Reading a thioesterase surface: mutations in a minibinder against a Clostridium protein

The binder covers a surface of the target built mainly from one long edge strand, with a helix on one side and a second strand on the other. Greasy side chains there sit among acidic and basic ones, so both shape and charge matter. The target is the fluoroacetyl-CoA-specific thioesterase-like domain-containing protein from Clostridium, and the binder is a minibinder of 64 residues.

Target sequence: MDFNALFKIGETLVNEYIVKSEDTADFIGNKGVTTLSTPSMIRFIEDTANHIVVDNMPQNYRSVGTKINVEHINPTSINTKVTVKATLVAIEGRKLSYTVEAFNEKCKIGFGIYEQHIINLGNFLSKD

Starting binder sequence: MKITEKNGRYTFEATVNGILFAIAFSEDISALVRPLEDPALVSDSDYKAALKVGREVREEVLSQ

Structure prediction before any mutation:
Amino acid sequence: MDFNALFKIGETLVNEYIVKSEDTADFIGNKGVTTLSTPSMIRFIEDTANHIVVDNMPQNYRSVGTKINVEHINPTSINTKVTVKATLVAIEGRKLSYTVEAFNEKCKIGFGIYEQHIINLGNFLSKD
Amino acid sequence: MKITEKNGRYTFEATVNGILFAIAFSEDISALVRPLEDPALVSDSDYKAALKVGREVREEVLSQ
Repeated sequence: MDFNALFKIGETLVNEYIVKSEDTADFIGNKGVTTLSTPSMIRFIEDTANHIVVDNMPQNYRSVGTKINVEHINPTSINTKVTVKATLVAIEGRKLSYTVEAFNEKCKIGFGIYEQHIINLGNFLSKD
Repeated sequence: MKITEKNGRYTFEATVNGILFAIAFSEDISALVRPLEDPALVSDSDYKAALKVGREVREEVLSQ
């Protein structure tokens, strides 16, 4: 399968999230820190990047995350908005590479690189 | 404007600041916007305007 034909390098999506209580550092054990946790910012980033490819992914194929290299540089209060911008910047066989940025209502809160690998779901699950 | 729904995800197209966007939302996503033109021609303010359209439509649809 030629995945370069299915996706367009340079394709960009912007997604918006509201920080919920389960998205805070407090929820994951950092008691009293009611700001966006780094894992939840990463989840928003991966979810946004996945939306670039999910609608054109062939039925038996999925993209799975393989590398996340991001910095979380500013805090975000609970019940405020986070905007994530993801751009597909490379397709190398089955490897997808994205640049990502995240913003709260005031400033940039994160940025970096996200990578995925395209798998055949049948082959992937049968190797259990 | 024609809104389609699949598995709780709603999608539609809208022209915002002269740029055609595909816009999506769900109960978990307040707005997702994808320019259907060259992204290099889309400014940060254009994205913000498209996100606002998505939020407004989401509120109308999900408040029913």

The target's edge strand runs through Glu11, Leu13, Val14, Asn15, Glu16 and Tyr17. His51 and Ile52 lie on its helix, and Lys81 and Lys85 on or beside the neighboring strand. The binder lays its own strand, residues 30 to 34, against the edge strand, and its helix reaches over with Asp44, Tyr47, Leu51 and Arg55. The structures and binding outcomes here are all computed estimates, and only experiments could confirm them. In each round, mutations are made to the best design so far, called the baseline.

1. Round 1 tests L51Y, on the binder's helix. Regarding the target, the variant is predicted to be a worse binder than the baseline, which is kept. Leu51 packs against the target's Val14. The model gives no reliable placement for the variant, so the contacts of Tyr51 are unknown. A likely reason is that the larger, partly polar tyrosine suits the small, greasy valine less well than leucine does.

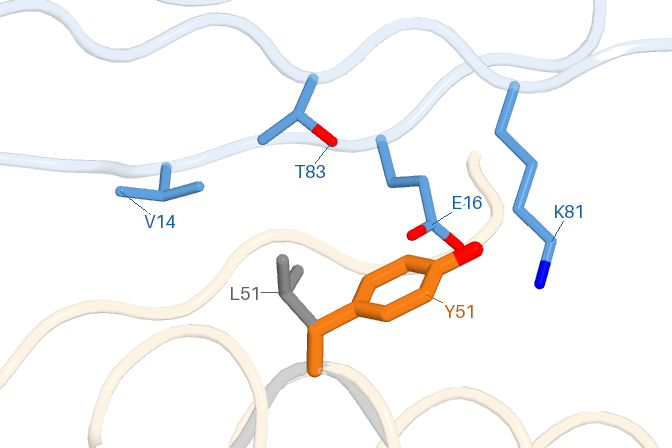
Binder mutation L51Y laid onto the earlier design's pose, with the old side chain in gray, the new one in orange, and target residues Val14, Glu16, Lys81 and Thr83 in blue. The close-ups each come from a single predicted structure, whose polar contacts are dashed; the discussion ignores those that don't recur across predictions.

2. Round 2 joins R34Y + P35S, neighbors on the binder's strand. If both are applied, binding is predicted to go down, and the baseline stands. Arg34 forms a salt bridge with the target's Glu11, packs on Glu11 and Leu13, and its side chain hydrogen-bonds to the backbone of His51 and Ile52. Pro35 only grazes Thr12. Tyrosine has no positive charge to offer Glu11, which may explain the loss, but this pair cannot separate the two mutations.

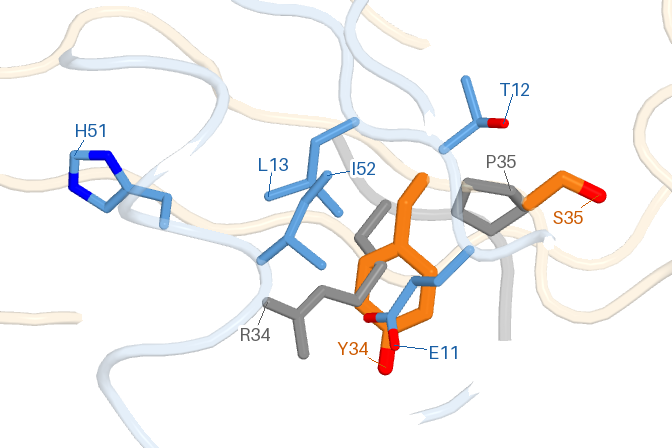
Binder mutations R34Y + P35S beside target residues Glu11, Thr12, Leu13, His51 and Ile52.

3. Round 3 makes V33D, in the middle of the binder's strand. If the binder takes on this mutation, its engagement with the target is predicted to be impaired, so the baseline does not change. Val33 pairs with the target's Val14 through a backbone-to-backbone hydrogen bond. That contact does not depend directly on the valine side chain, so it does not explain the result.

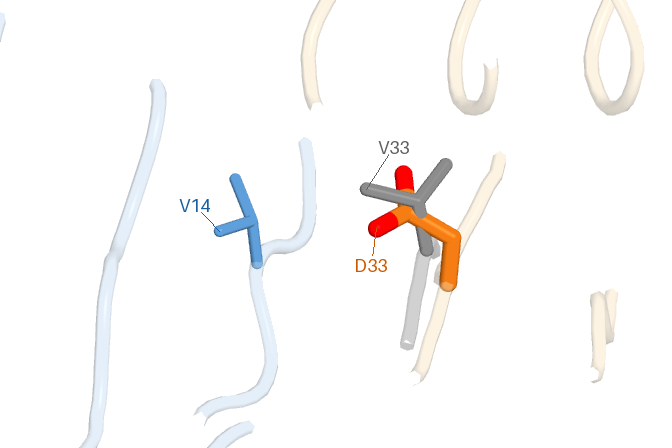
Binder mutation V33D beside target residue Val14.

4. Round 4 places R9D on another of the binder's strands. Regarding the target, this variant is predicted to bind worse than the baseline, which carries on. Arg9 forms a salt bridge with the target's Asp55. Aspartate reverses the charge, so attraction probably gives way to repulsion between two acids.

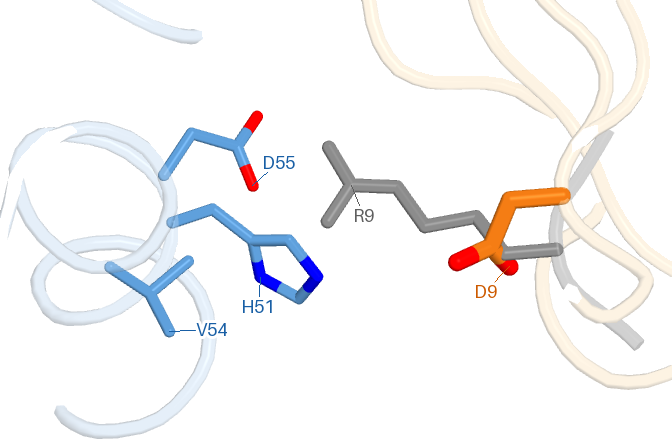
Binder mutation R9D beside target residues His51, Val54 and Asp55.

5. Round 5 combines R9F + L51A. With both applied, binding is predicted to go down, and neither is kept. Phenylalanine cannot form Arg9's salt bridge with the target's Asp55, and alanine offers less surface than Leu51 to pack on Val14. Either loss could contribute, and the round does not say which weighs more.

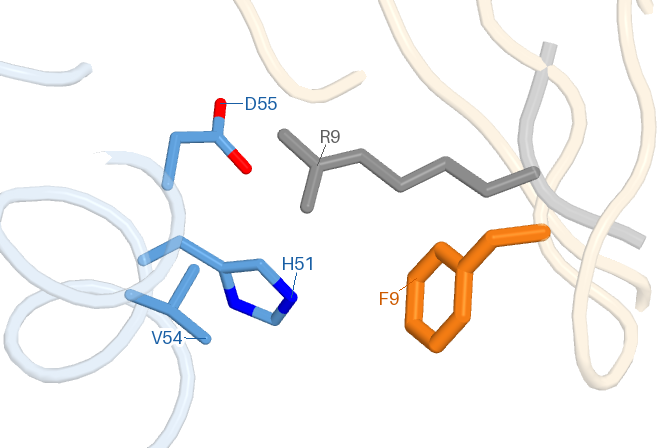
Binder mutation R9F beside target residues His51, Val54 and Asp55.

6. Round 6 combines R34I + R55K, one on the strand and one on the helix. A binder with both is predicted to engage the target less well, and the baseline remains. Isoleucine is uncharged and cannot replace Arg34's salt bridge with the target's Glu11. Arg55 pairs with Glu16 and packs on Glu16 and Lys81; lysine keeps the positive charge, so the loss of Arg34 is the more obvious suspect, though it is not isolated here.

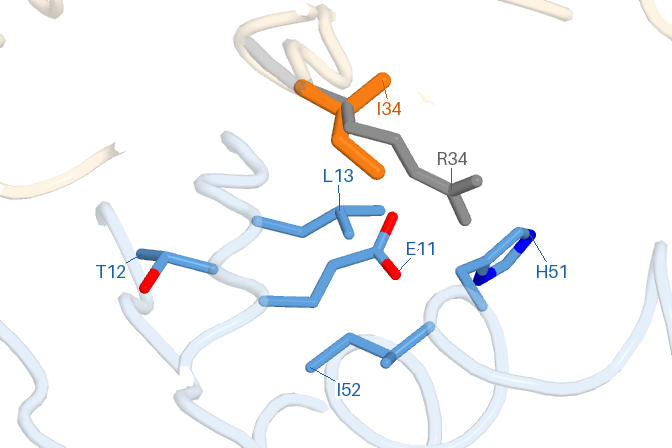
Binder mutation R34I laid onto the earlier design's pose, beside target residues Glu11, Thr12, Leu13, His51 and Ile52.

7. Round 7 returns to the helix with L51N. Regarding the target, the variant is predicted to be a worse binder than the baseline, which is retained. Leu51 packs on the target's Val14, and asparagine is polar where leucine is greasy. That mismatch is a reasonable explanation, although the new contacts cannot be read with confidence.

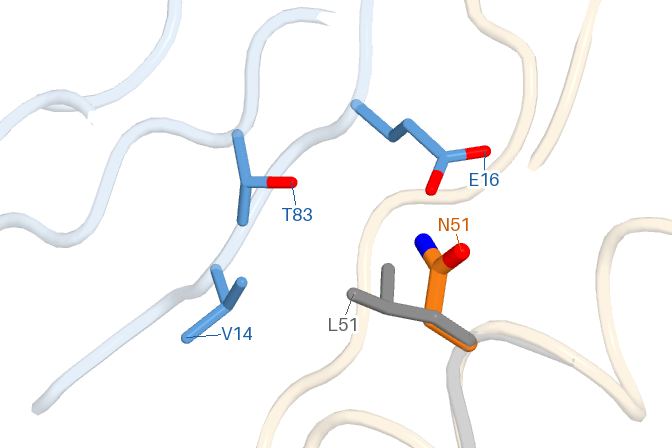
Binder mutation L51N laid onto the earlier design's pose, beside target residues Val14, Glu16 and Thr83.

8. Round 8 tries Y47K, one helical turn before Leu51. If it is applied, binding is predicted to go down, so Tyr47 stays. Tyr47 also packs on the target's Val14. Lysine swaps an aromatic ring for a flexible, charged chain, probably a poorer partner for a nonpolar valine.

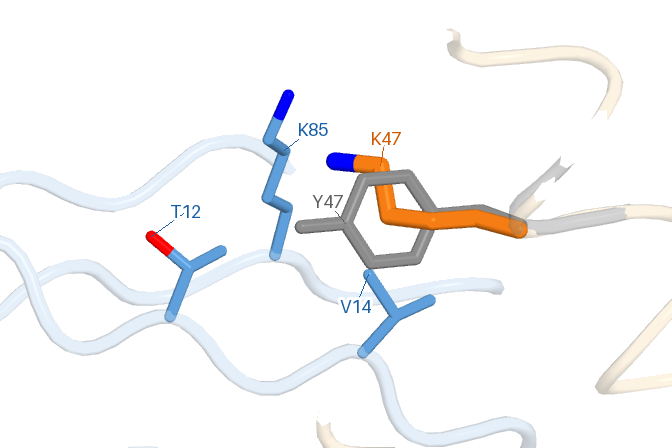
Binder mutation Y47K laid onto the earlier design's pose, beside target residues Thr12, Val14 and Lys85.

9. Round 9 pairs A31D + D44V. If the binder takes on both, its engagement with the target is predicted to be impaired, and the baseline is unchanged. Ala31 pairs with the target's Glu16 backbone to backbone, while Asp44 forms a salt bridge with Lys85. Valine has no charge for that lysine, a probable cost, but the share due to A31D is unknown.

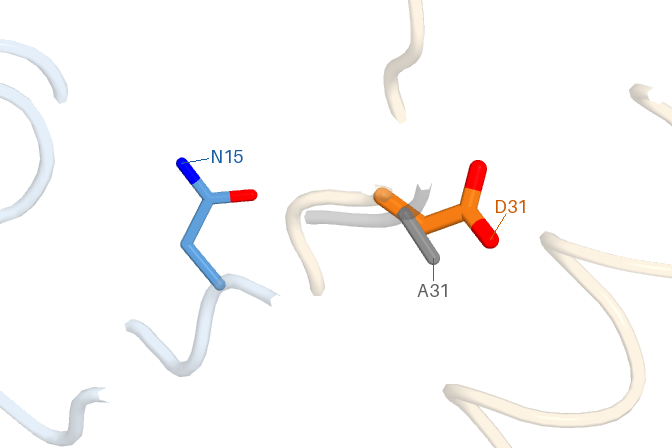
Binder mutation A31D laid onto the earlier design's pose, beside target residue Asn15.

10. Round 10 pairs V33Y + D44E. Regarding the target, this double variant is predicted to bind worse than the baseline, which is carried forward. Val33 has its backbone hydrogen bond to the target's Val14, and Asp44 its salt bridge to Lys85. Glutamate keeps the negative charge, so charge alone does not account for the drop. The contacts leave the cause open.

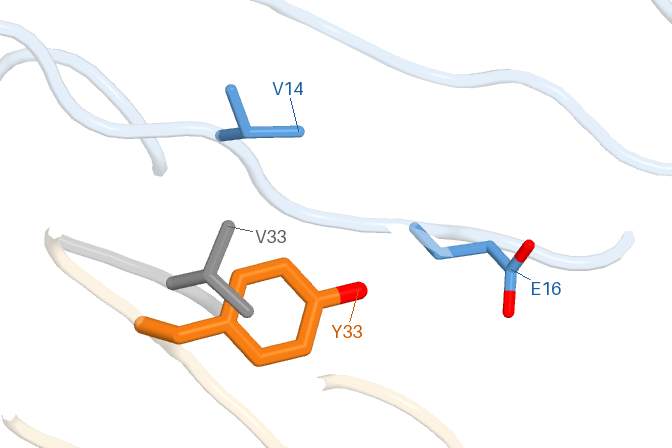
Binder mutation V33Y beside target residues Val14 and Glu16.

11. Round 11 pairs R9M + L51E. With both in place, binding is predicted to go down, and both are dropped. Methionine lacks the charge that Arg9 offers the target's Asp55, and glutamate puts a charge where Leu51 packs on Val14. Both changes look unfavorable, but their effects are not separated.

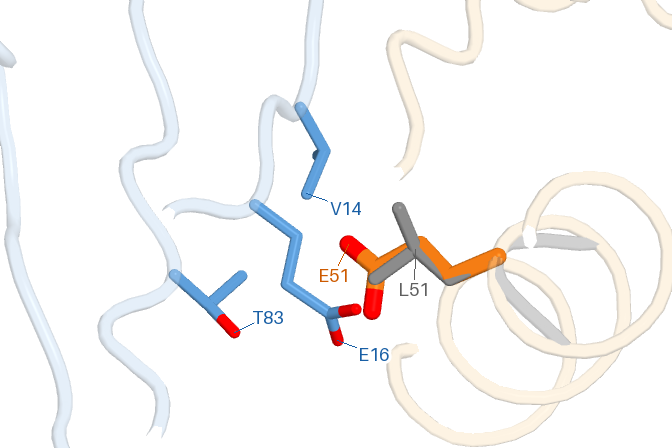
Binder mutation L51E laid onto the earlier design's pose, beside target residues Val14, Glu16 and Thr83.

12. Round 12 pairs A31G + R34Y on the binder's strand. A binder carrying both is predicted to engage the target less well, and the baseline holds. Ala31 contributes a backbone hydrogen bond to the target's Glu16, and Arg34 a salt bridge to Glu11. Tyrosine cannot supply that salt bridge, which is one plausible cause; glycine's part is unresolved.

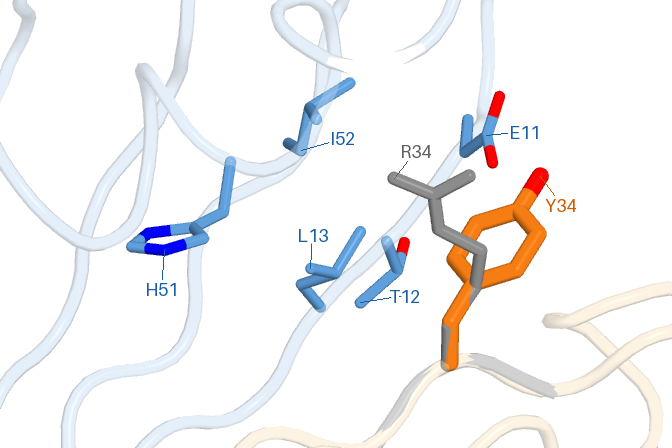
Binder mutation R34Y laid onto the earlier design's pose, beside target residues Glu11, Thr12, Leu13, His51 and Ile52.

13. Round 13 makes R34Y alone. Regarding the target, the variant is predicted to be a worse binder than the baseline, which keeps its arginine. This isolates the mutation seen in rounds 2 and 12: it is harmful in the model without any partner. The missing positive charge opposite the target's Glu11 remains the simplest explanation.

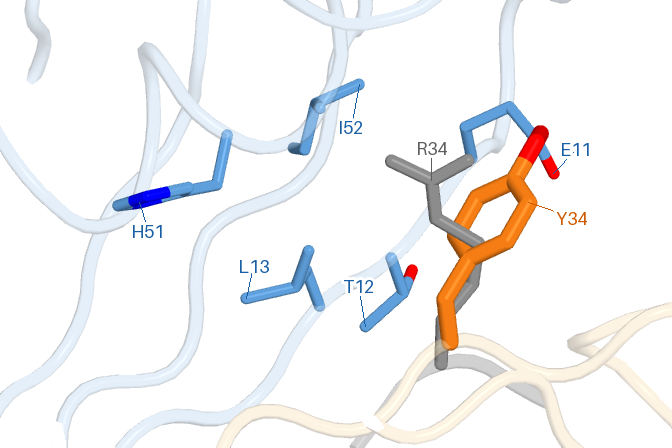
Binder mutation R34Y alone, beside target residues Glu11, Thr12, Leu13, His51 and Ile52.

14. Round 14 pairs R9P + Y47L. If both are applied, binding is predicted to go down, and the baseline persists. Proline cannot form Arg9's salt bridge with the target's Asp55. Leucine is still greasy enough to meet Val14, though it lacks tyrosine's ring, so the blame cannot be assigned to position 47 with any confidence.

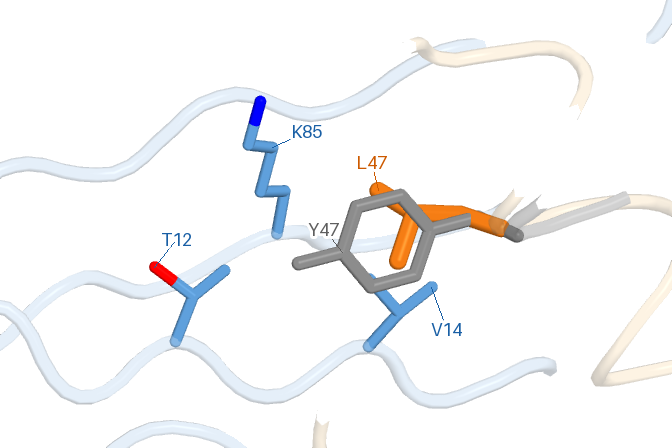
Binder mutation Y47L beside target residues Thr12, Val14 and Lys85.

15. Round 15 pairs R9Y + A31F. If the binder takes on both, its engagement with the target is predicted to be impaired, and neither is adopted. Tyrosine is uncharged and loses the salt bridge to the target's Asp55. Phenylalanine is much bulkier than Ala31, which sits where the strands pair, but its effect is not isolated.

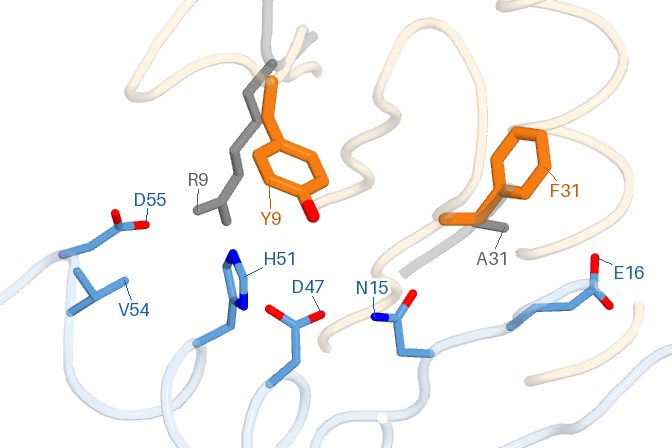
Binder mutations R9Y + A31F beside target residues Asn15, Glu16, Asp47, His51, Val54 and Asp55.

16. Round 16 makes R9Y alone. Regarding the target, it is predicted to bind worse than the baseline, so Arg9 stays. The mutation is therefore unfavorable in the model even without A31F. Losing the positive charge near the target's Asp55 is a likely reason.

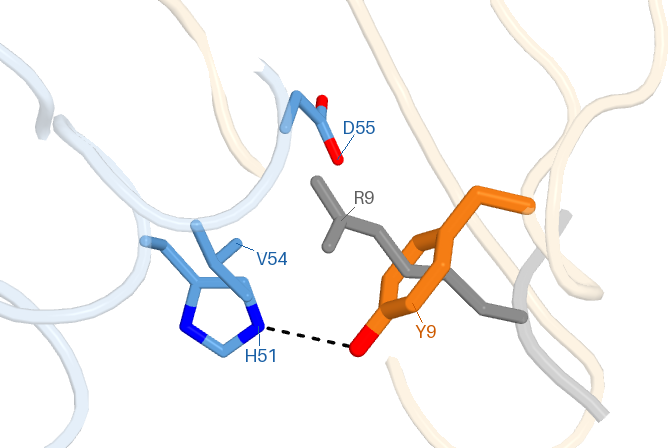
Binder mutation R9Y alone, beside target residues His51, Val54 and Asp55.

17. Round 17 pairs S30P + R55V. With both applied, binding is predicted to go down, and the baseline is kept. Ser30 hydrogen-bonds to the target's Glu16 through both backbone and side chain, and Arg55 forms a salt bridge with the same glutamate. Proline has no backbone N–H and valine has no charge, so both ties to Glu16 may weaken; which matters more is unclear.

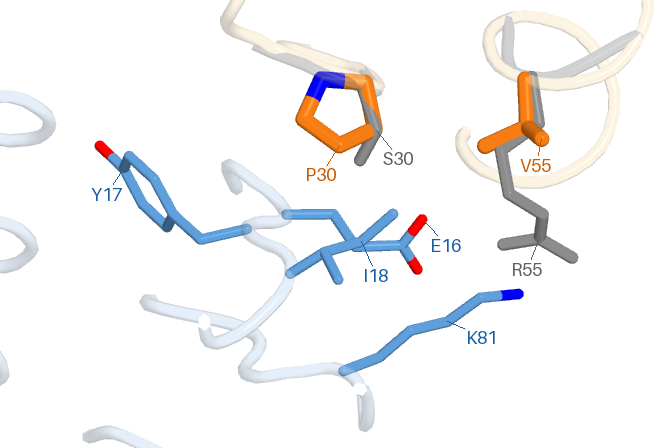
Binder mutations S30P + R55V laid onto the earlier design's pose, beside target residues Glu16, Tyr17, Ile18 and Lys81.

18. Round 18 pairs I29P + S30I, where a loop enters the binder's strand. If the binder takes on both, its engagement with the target is predicted to be greatly enhanced, and the pair becomes the new baseline. Ile29 merely skirts the target, whereas Pro29 packs on Asn15, Tyr17 and His51. Ile30 gives up the serine side chain's hydrogen bonds but keeps the backbone one to Glu16, and packs on Glu16, Tyr17 and Ile18. Nearby, Asp28 gains a salt bridge with Arg43 and packing on Tyr17, and Arg9 gains a hydrogen bond to His51. Arg34 loses its hydrogen bonds to the backbone of His51 and Ile52, and Arg55 its packing on Glu16. Added nonpolar contact probably outweighs these losses, with credit shared by the pair.

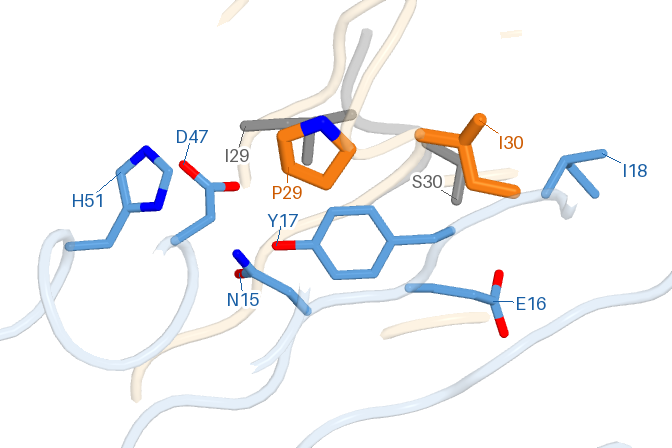
Binder mutations I29P + S30I beside target residues Asn15, Glu16, Tyr17, Ile18, Asp47 and His51.

19. Round 19 adds L32S to that new baseline, on the binder's strand. Regarding the target, the variant is predicted to be a better binder than the baseline, and it takes its place. Leu32 packs on Leu13, Asn15 and His51; Ser32 gives this up for a hydrogen bond to Asn15. Arg55 regains packing on Glu16 and Lys81, while Ile30 no longer packs on Tyr17. A small polar side chain plausibly suits the polar Asn15 better than leucine does.

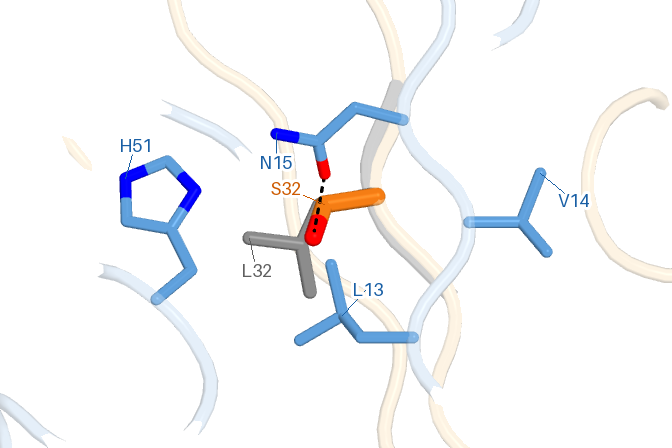
Binder mutation L32S beside target residues Leu13, Val14, Asn15 and His51.

The best design overall carries I29P + S30I + L32S, and its predicted binding is far better than that of the starting design.

Final binder sequence: MKITEKNGRYTFEATVNGILFAIAFSEDPIASVRPLEDPALVSDSDYKAALKVGREVREEVLSQ

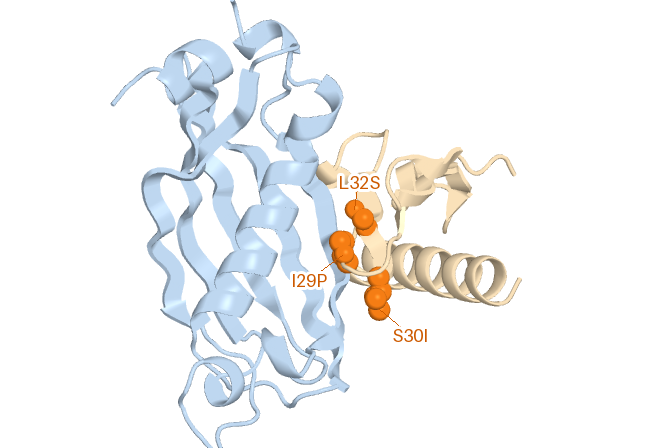
The whole final complex, with the target in pale blue, the binder in pale orange, and the side chains that differ from the start as orange spheres.

What this target wants from a binder, as far as the predictions go, is a strand paired with its edge strand and charges placed opposite its own. At binder position 34 they favor arginine, facing Glu11; tyrosine fails there even alone. At position 9 they also favor arginine: aspartate and tyrosine each fail alone, and in the final model Arg9 contacts His51 rather than Asp55.

On the helix, leucine at 51 is favored against Val14, since larger, polar and charged replacements all do worse, as does the smaller alanine tested alongside R9F. Tyrosine at 47 is preferred to lysine; the case against leucine is less certain. Asp44 facing Lys85 and Arg55 facing Glu16 are sensible to keep, though their replacements were only tested in pairs.

Where the loop meets the strand, the predictions favor proline at 29 with isoleucine at 30, as a pair, and then serine at 32 beside Asn15. Aspartate at 33 is best avoided. Changes at 31 appear only in losing pairs, so keeping alanine there is the cautious choice.